Engineer: A tyrosine sits among small and polar side chains on the strands of our target, an MmpS family membrane protein from Chitinophaga. The target sequence, possibly one domain of the protein, is: MKLSQKLLLLSTLLLALFFTACKGKKDDPAPSGHKVKFKAIATAGSKITNTQFGASGGEVTSASNLNVTTWESPEVTYPGNVVSVYLGVGGDGKDANAVLKAQIYVDGVLKKESVTTGTVFIANVIYTF

The starting minibinder, 63 residues long, is: DEEDEEKIIELLEKYYRSLIELAELMRESGDPELYEEEYLRAQTNYNIAMDVLRRRREEKEQQ

Analyst: That is the target's Tyr86, at one end of the surface that the binder's second helix covers. All structures and outcomes here are computed rather than measured.

Engineer: Does R41F+N45T leave the binder's predicted affinity intact?

Analyst: Yes, it is about the same. Binder Arg41 rests on target Ile126, whereas Phe41 rests on target Asn124. Binder Thr45 hydrogen-bonds to Asn124, where Asn45 only packs. These look like even trades, and the parent sequence stays.

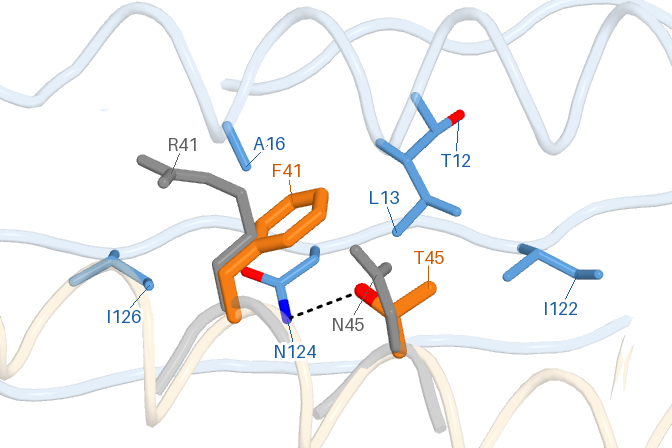
R41F+N45T near target Ile122, Asn124 and Ile126, with old side chains gray, new ones orange and target residues blue. In every panel, a dashed line is a polar contact in that particular model; the text counts only contacts that most of the models share.

Engineer: For binding, is E36R+R55E an upgrade or a downgrade?

Analyst: A large predicted downgrade, with no reliable pose. Binder Glu36 only grazes target Ser56, but Arg55 lies against target Thr49 and forms a salt bridge with target Asp92. Glu55 would face that acid with a like charge, a plausible cause, though the replacements are not separated.

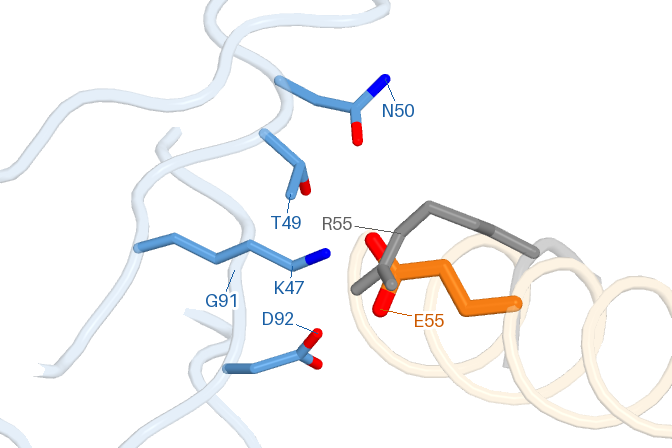
R55E laid onto the earlier pose, near target Lys47, Thr49 and Asp92.

Engineer: Does E36S+L40F weaken or strengthen the grip?

Analyst: It weakens the modelled grip greatly, and no dependable pose emerges. Binder Leu40 fits against target Ser56 and Tyr86, where a rigid phenyl ring may be too bulky. The loss of Glu36 could also contribute.

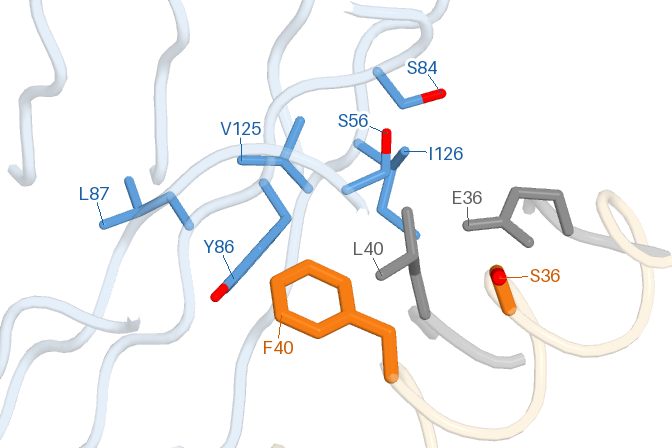
E36S+L40F laid onto the earlier pose, near target Ser56, Tyr86 and Ile126.

Engineer: Is complex formation favoured or disfavoured by E37L?

Analyst: Disfavoured, in the prediction. Binder Glu37 packs against target Ile126 and hydrogen-bonds to target Thr128. Leucine keeps the packing but cannot make the bond, which may be part of the cost.

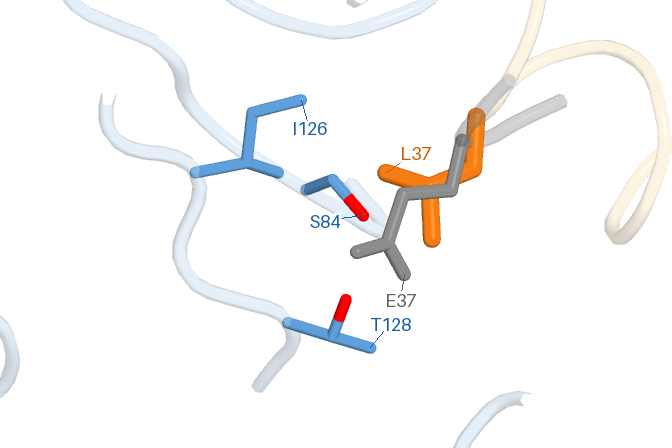
E37L beside target Ile126 and Thr128.

Engineer: Does the expected affinity survive E37Y+D51P?

Analyst: Yes, it is roughly unchanged, so the parent sequence stands. Binder Tyr37 also keeps target Ile126 and loses Thr128, so that hydrogen bond seems dispensable in some settings. Pro51, like Asp51, just brushes target Asn50. Elsewhere, binder Arg41 gains a hydrogen bond involving the backbone with target Asn124, and Leu53 reaches target Ile122, perhaps offsetting the loss of Glu59's salt bridge to target Lys47.

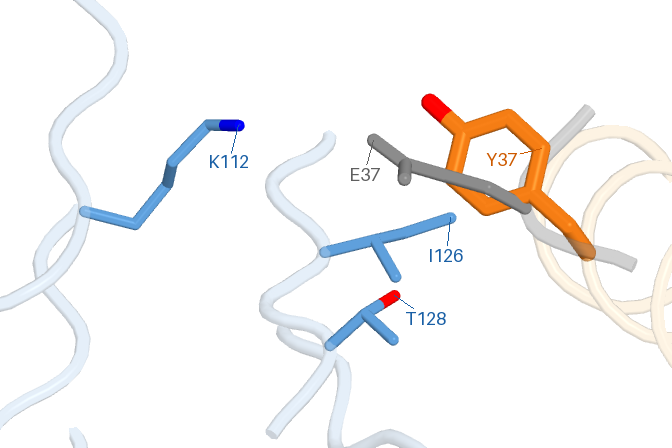
E37Y beside target Ile126 and Thr128.

Engineer: Is L40V+E59T an upgrade or a downgrade?

Analyst: A predicted downgrade, with the placement uncertain. Valine may be too short to reach target Ser56 and Tyr86 as binder Leu40 does, and threonine cannot reproduce Glu59's salt bridge with target Lys47. Both are also less suited to helices, so either could be responsible.

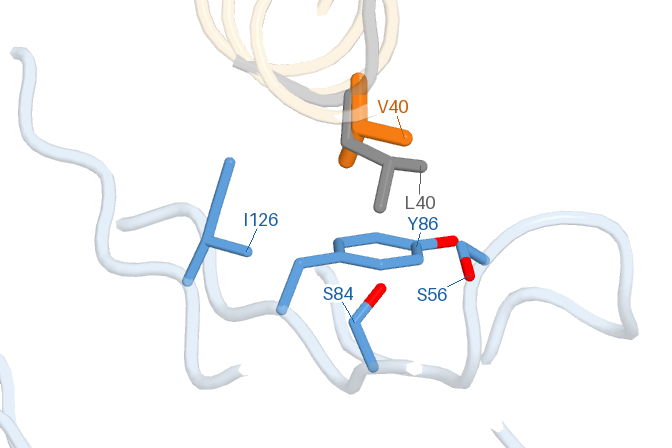
L40V near target Ser56, Tyr86 and Ile126.

Engineer: Does R56I loosen or tighten the hold on the target?

Analyst: It loosens the computed hold, leaving no clear pose. Binder Arg56 pairs with target Asp92, hydrogen-bonds to the backbone of target Thr119 and lies against target Val120. Isoleucine could supply packing, but neither polar interaction.

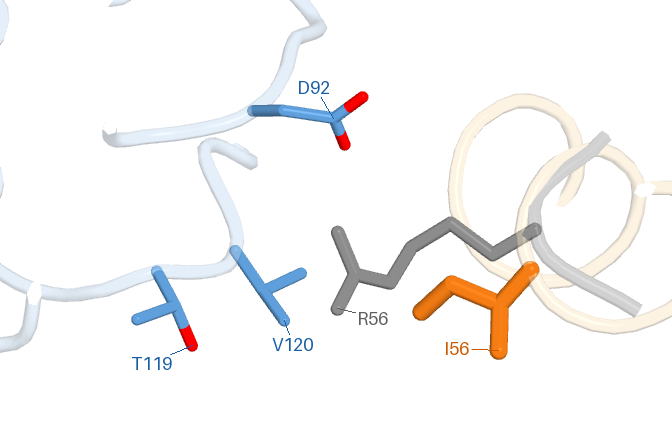
R56I laid onto the earlier pose, near target Asp92, Thr119 and Val120.

Engineer: Is the complex favoured or disfavoured by I48M?

Analyst: Favoured, by prediction, and this design becomes the parent sequence. Binder Ile48 covers target Asn50, Gln52, Gly88, Val89 and Ile122. Met48 keeps all but Ile122, and its flexible, unbranched chain may lie better over the shallow floor at Gly88. The binder's first helix also engages: Glu5 bonds to target Thr119, and Glu5 and Ile9 meet target Val120. Meanwhile, binder Val52 leaves Ile122 and Arg56 leaves Val120.

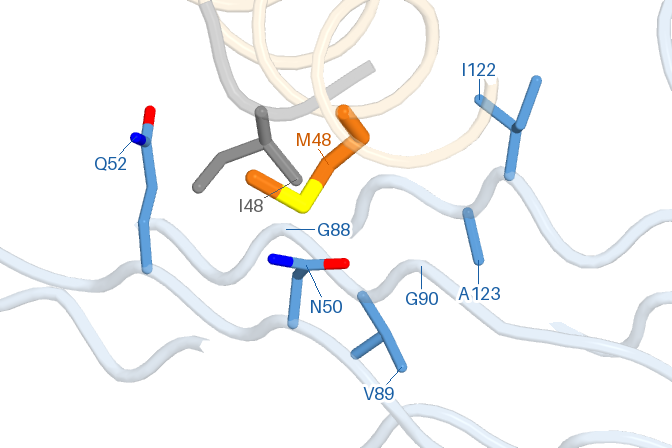
I48M among target Asn50, Gln52, Gly88, Val89 and Ile122.

Engineer: Does R56Y leave predicted affinity intact?

Analyst: No, it drops sharply, and the binder has no trustworthy pose. Tyrosine can donate a hydrogen bond but, like isoleucine, has no positive charge for target Asp92. Together, these designs suggest that binder Arg56 matters for its charged tip, which also reaches the target's Thr119 backbone.

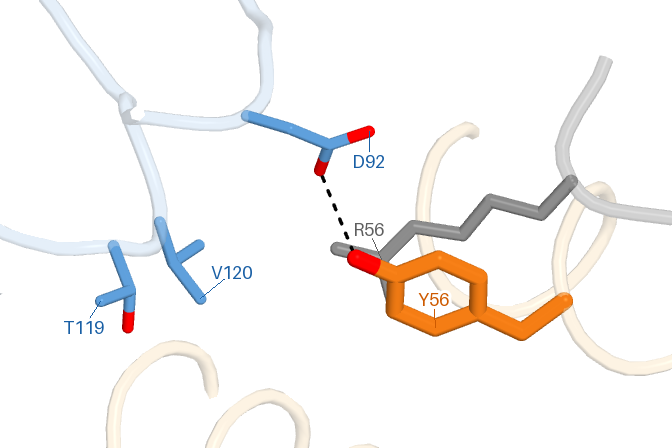
R56Y near target Asp92, Thr119 and Val120.

Engineer: Is D4R+N45D a step up or down for binding?

Analyst: A long step down, as modelled. Binder position 4 has no stable target contact with either side chain, and Asp45 keeps Asn45's packing on target Asn124 while adding a hydrogen bond. However, binder Glu5 and Ile9 lose their contacts at target Thr119 and Val120, so disengagement of the first helix may be the cost.

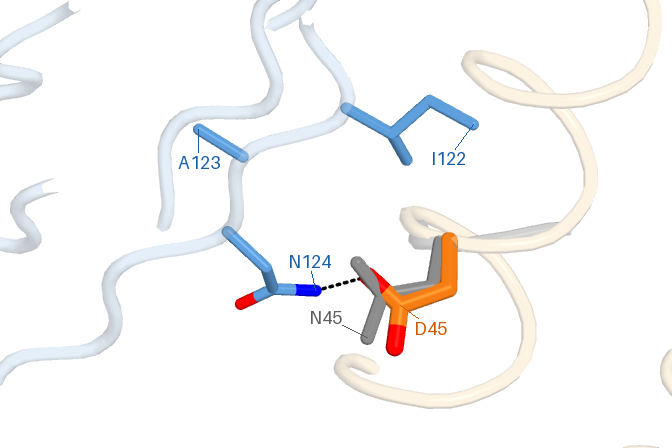
N45D beside target Ile122, Ala123 and Asn124.

Engineer: Does D51Y weaken or strengthen the grip?

Analyst: It weakens the predicted grip severely, with no convincing pose. In this parent sequence, binder Asp51 sits against target Asn50. Proline was tolerated here in an earlier pair, so a large ring crowding the spot seems likelier than a need for the charge.

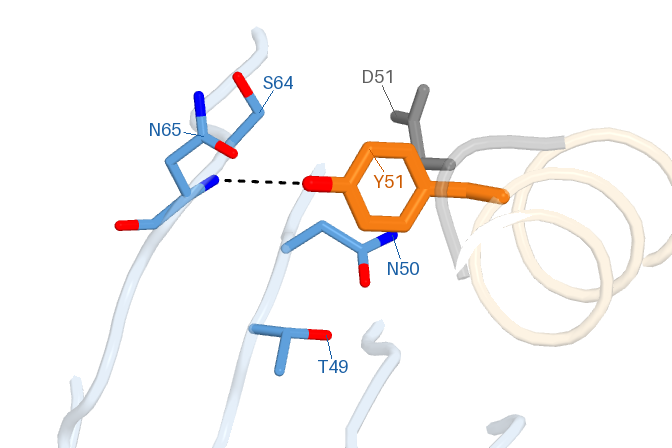
D51Y near target Thr49, Asn50 and Asn65.

Engineer: Is complex formation helped or hindered by E59W?

Analyst: Strongly hindered, the prediction says, and the pose is unresolved. Tryptophan removes binder Glu59's salt bridge with target Lys47. That bridge lapsed without evident cost in E37Y+D51P, so placing a bulky, hydrophobic ring at this charged edge may matter too.

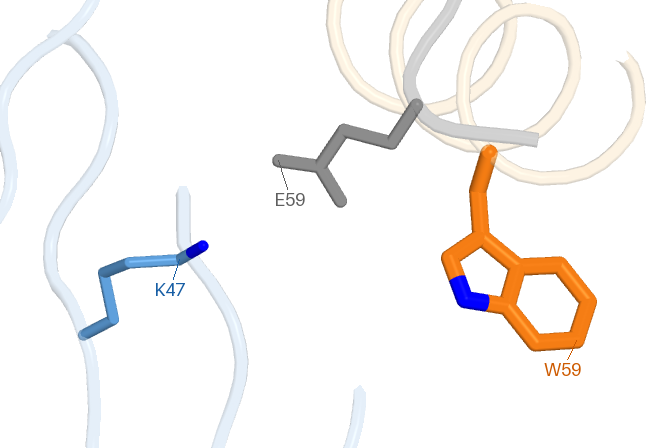
E59W beside target Lys47.

Engineer: Does I20K+T44I preserve the expected affinity?

Analyst: No, it falls. Binder position 20 stays clear of the target. Thr44 touches target Asn124, while Ile44 also reaches target Tyr86 and Ile126. The pose shifts: binder Tyr16 meets target Ile122 and Asn45 bonds to Asn124, but Glu5 and Ile9 lose target Thr119 and Val120. Extra local packing may come at the expense of the overall fit.

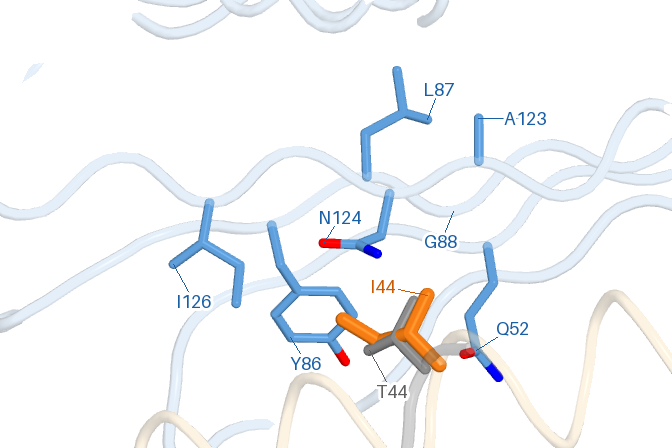
T44I among target Tyr86, Asn124 and Ile126.

Engineer: Is L11Y+R41S an upgrade or a downgrade?

Analyst: A predicted upgrade, and both replacements enter the parent sequence. Binder Ser41 trades Arg41's packing on target Ile126 for a hydrogen bond to target Asn124, and binder Asn45 now bonds there too. A short polar side chain may suit that exposed amide. Neither Leu11 nor Tyr11 holds a steady target contact here, but the credit cannot be divided.

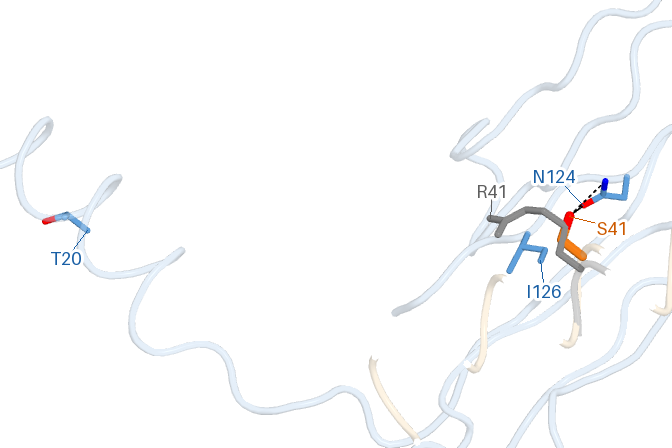
R41S near target Asn124 and Ile126.

Engineer: Does S41Q+T44I weaken or strengthen the hold?

Analyst: It weakens the modelled hold. Binder Gln41 returns to target Ile126, giving up serine's bond to Asn124, and Ile44 again spreads across target Tyr86, Asn124 and Ile126. Binder Glu37 loses its bond to target Thr128, and Ala49 loses target Ile122. Both designs containing Ile44 fare worse, which casts suspicion on it without isolating it.

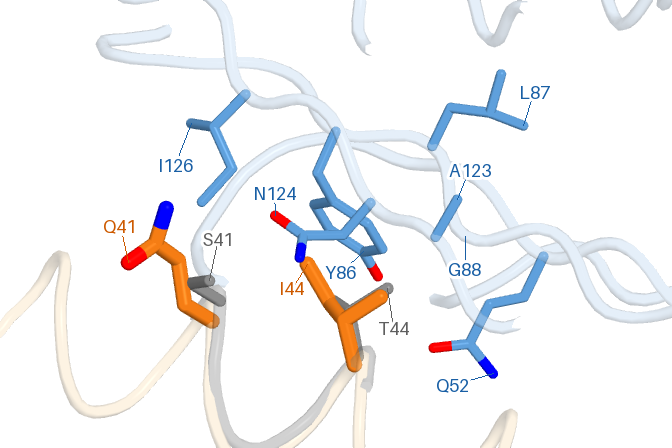
S41Q+T44I near target Tyr86, Asn124 and Ile126.

Engineer: Is complex formation favoured or disfavoured by I9A?

Analyst: Favoured, as computed, so Ala9 joins the parent sequence. Binder Ile9 touches target Val120 and Ile122, and alanine keeps neither contact. Instead, binder Asp4 takes over Glu5's hydrogen bond to target Thr119, and Asp4 and Ile8 replace Glu5 against Val120. Removing bulk apparently lets the first helix settle differently.

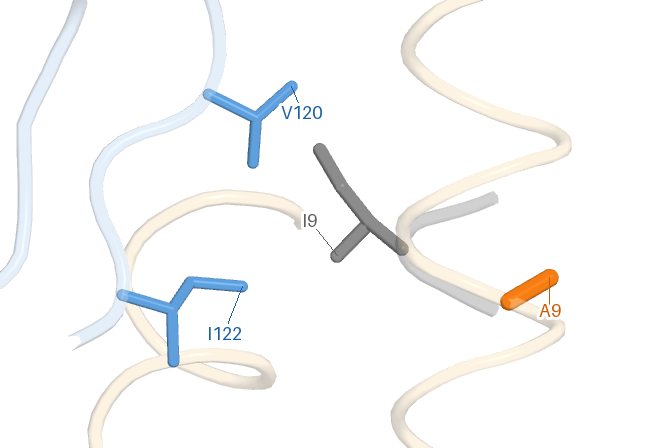
I9A near target Val120 and Ile122.

Engineer: On this parent sequence, does D4R+N45D leave predicted affinity intact?

Analyst: No, it drops steeply. Arg4 loses binder Asp4's contacts with target Thr119 and Val120. Binder Ile8 leaves Val120, and Tyr11, which rests on target Ile122 in this parent sequence, comes away too. Asp45 keeps its bond to target Asn124, and both it and binder Tyr16 gain Ile122, apparently without compensating.

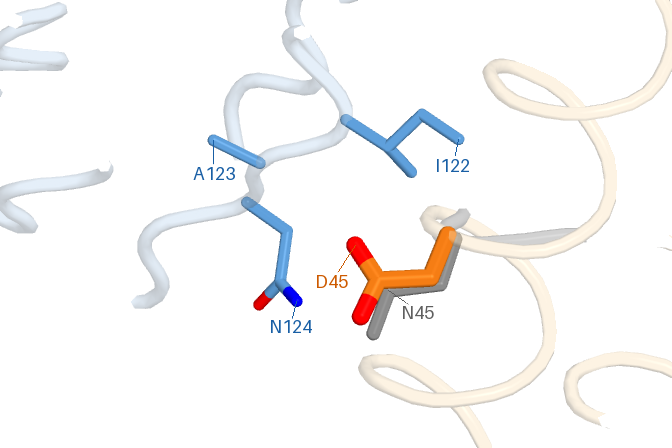
N45D beside target Ile122, Ala123 and Asn124.

Engineer: Is D4R alone an upgrade or a downgrade?

Analyst: A large predicted downgrade. Binder Arg4, Ile8 and Tyr11 again lack the first helix's contacts with target Thr119, Val120 and Ile122. Binder Asn45 loses packing on target Asn124, while Asn47 gains some on target Gln52. D4R therefore suffices for the loss, leaving N45D's own effect unknown. The pair also fared badly before Asp4 had any contact, so arginine may disturb the first helix more generally; a positive charge is unfavourable at a helix's amino end.

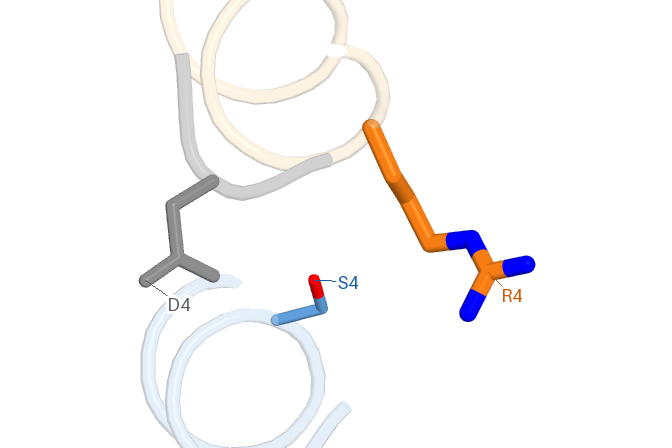
D4R, with the old binder laid onto the new pose, near target Ser4.

Engineer: Does A49E weaken or strengthen the grip?

Analyst: It weakens the expected grip greatly, with no settled pose. Binder Ala49 lies against target Ile122, and glutamate would probably force a larger, charged group into that close hydrophobic contact.

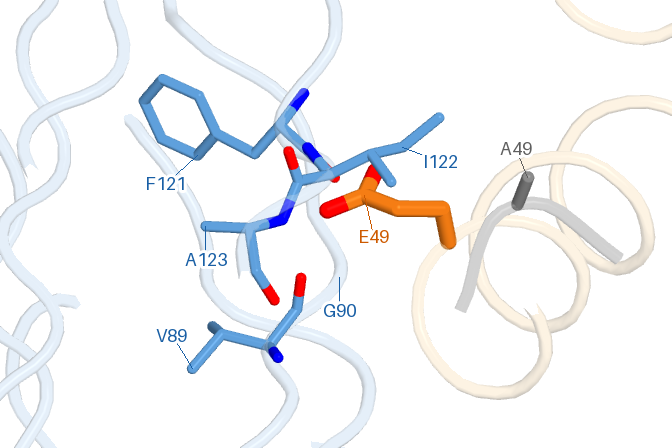
A49E laid onto the earlier pose, near target Val89, Gly90 and Ile122.

Engineer: Which design is best overall?

Analyst: The one carrying I9A+L11Y+R41S+I48M. It is predicted to bind far better than the starting design, with a confidently modelled interface. Its sequence is: DEEDEEKIAEYLEKYYRSLIELAELMRESGDPELYEEEYLSAQTNYNMAMDVLRRRREEKEQQ

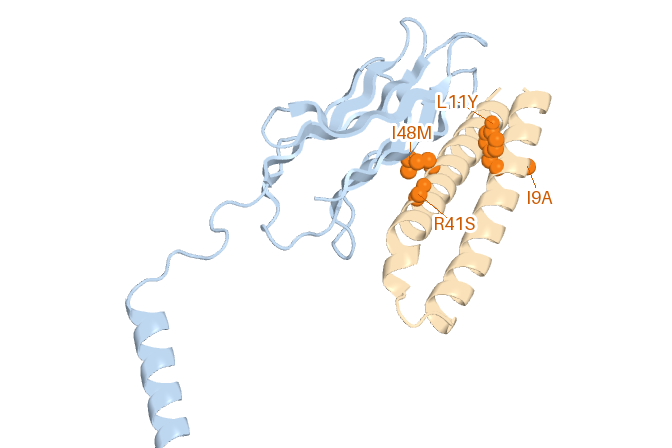
The final complex, with the target pale blue, the binder pale orange and side chains that differ from the start as orange spheres.

Engineer: What does this target want from a binder?

Analyst: The predictions favour a second helix with flexible Met48 over target Asn50, Gln52, Gly88 and Val89, small Ala49 against target Ile122, and Leu40 at target Tyr86. Compact polar residues, binder Ser41, Thr44 and Asn45, suit target Asn124. At the charged end, they favour binder Arg55 and Arg56 facing target Asp92, with Glu59 near target Lys47. On the first helix, they favour small Ala9, with Asp4, Ile8 and Tyr11 meeting target Thr119, Val120 and Ile122.

They disfavour arginine at binder position 4, leucine at 37, glutamate at 49, large rings at 51 and 59, and uncharged replacements for Arg56. Resizing Leu40, enlarging Thr44 and reversing Arg55's charge also look unfavourable, though that evidence comes only from paired replacements.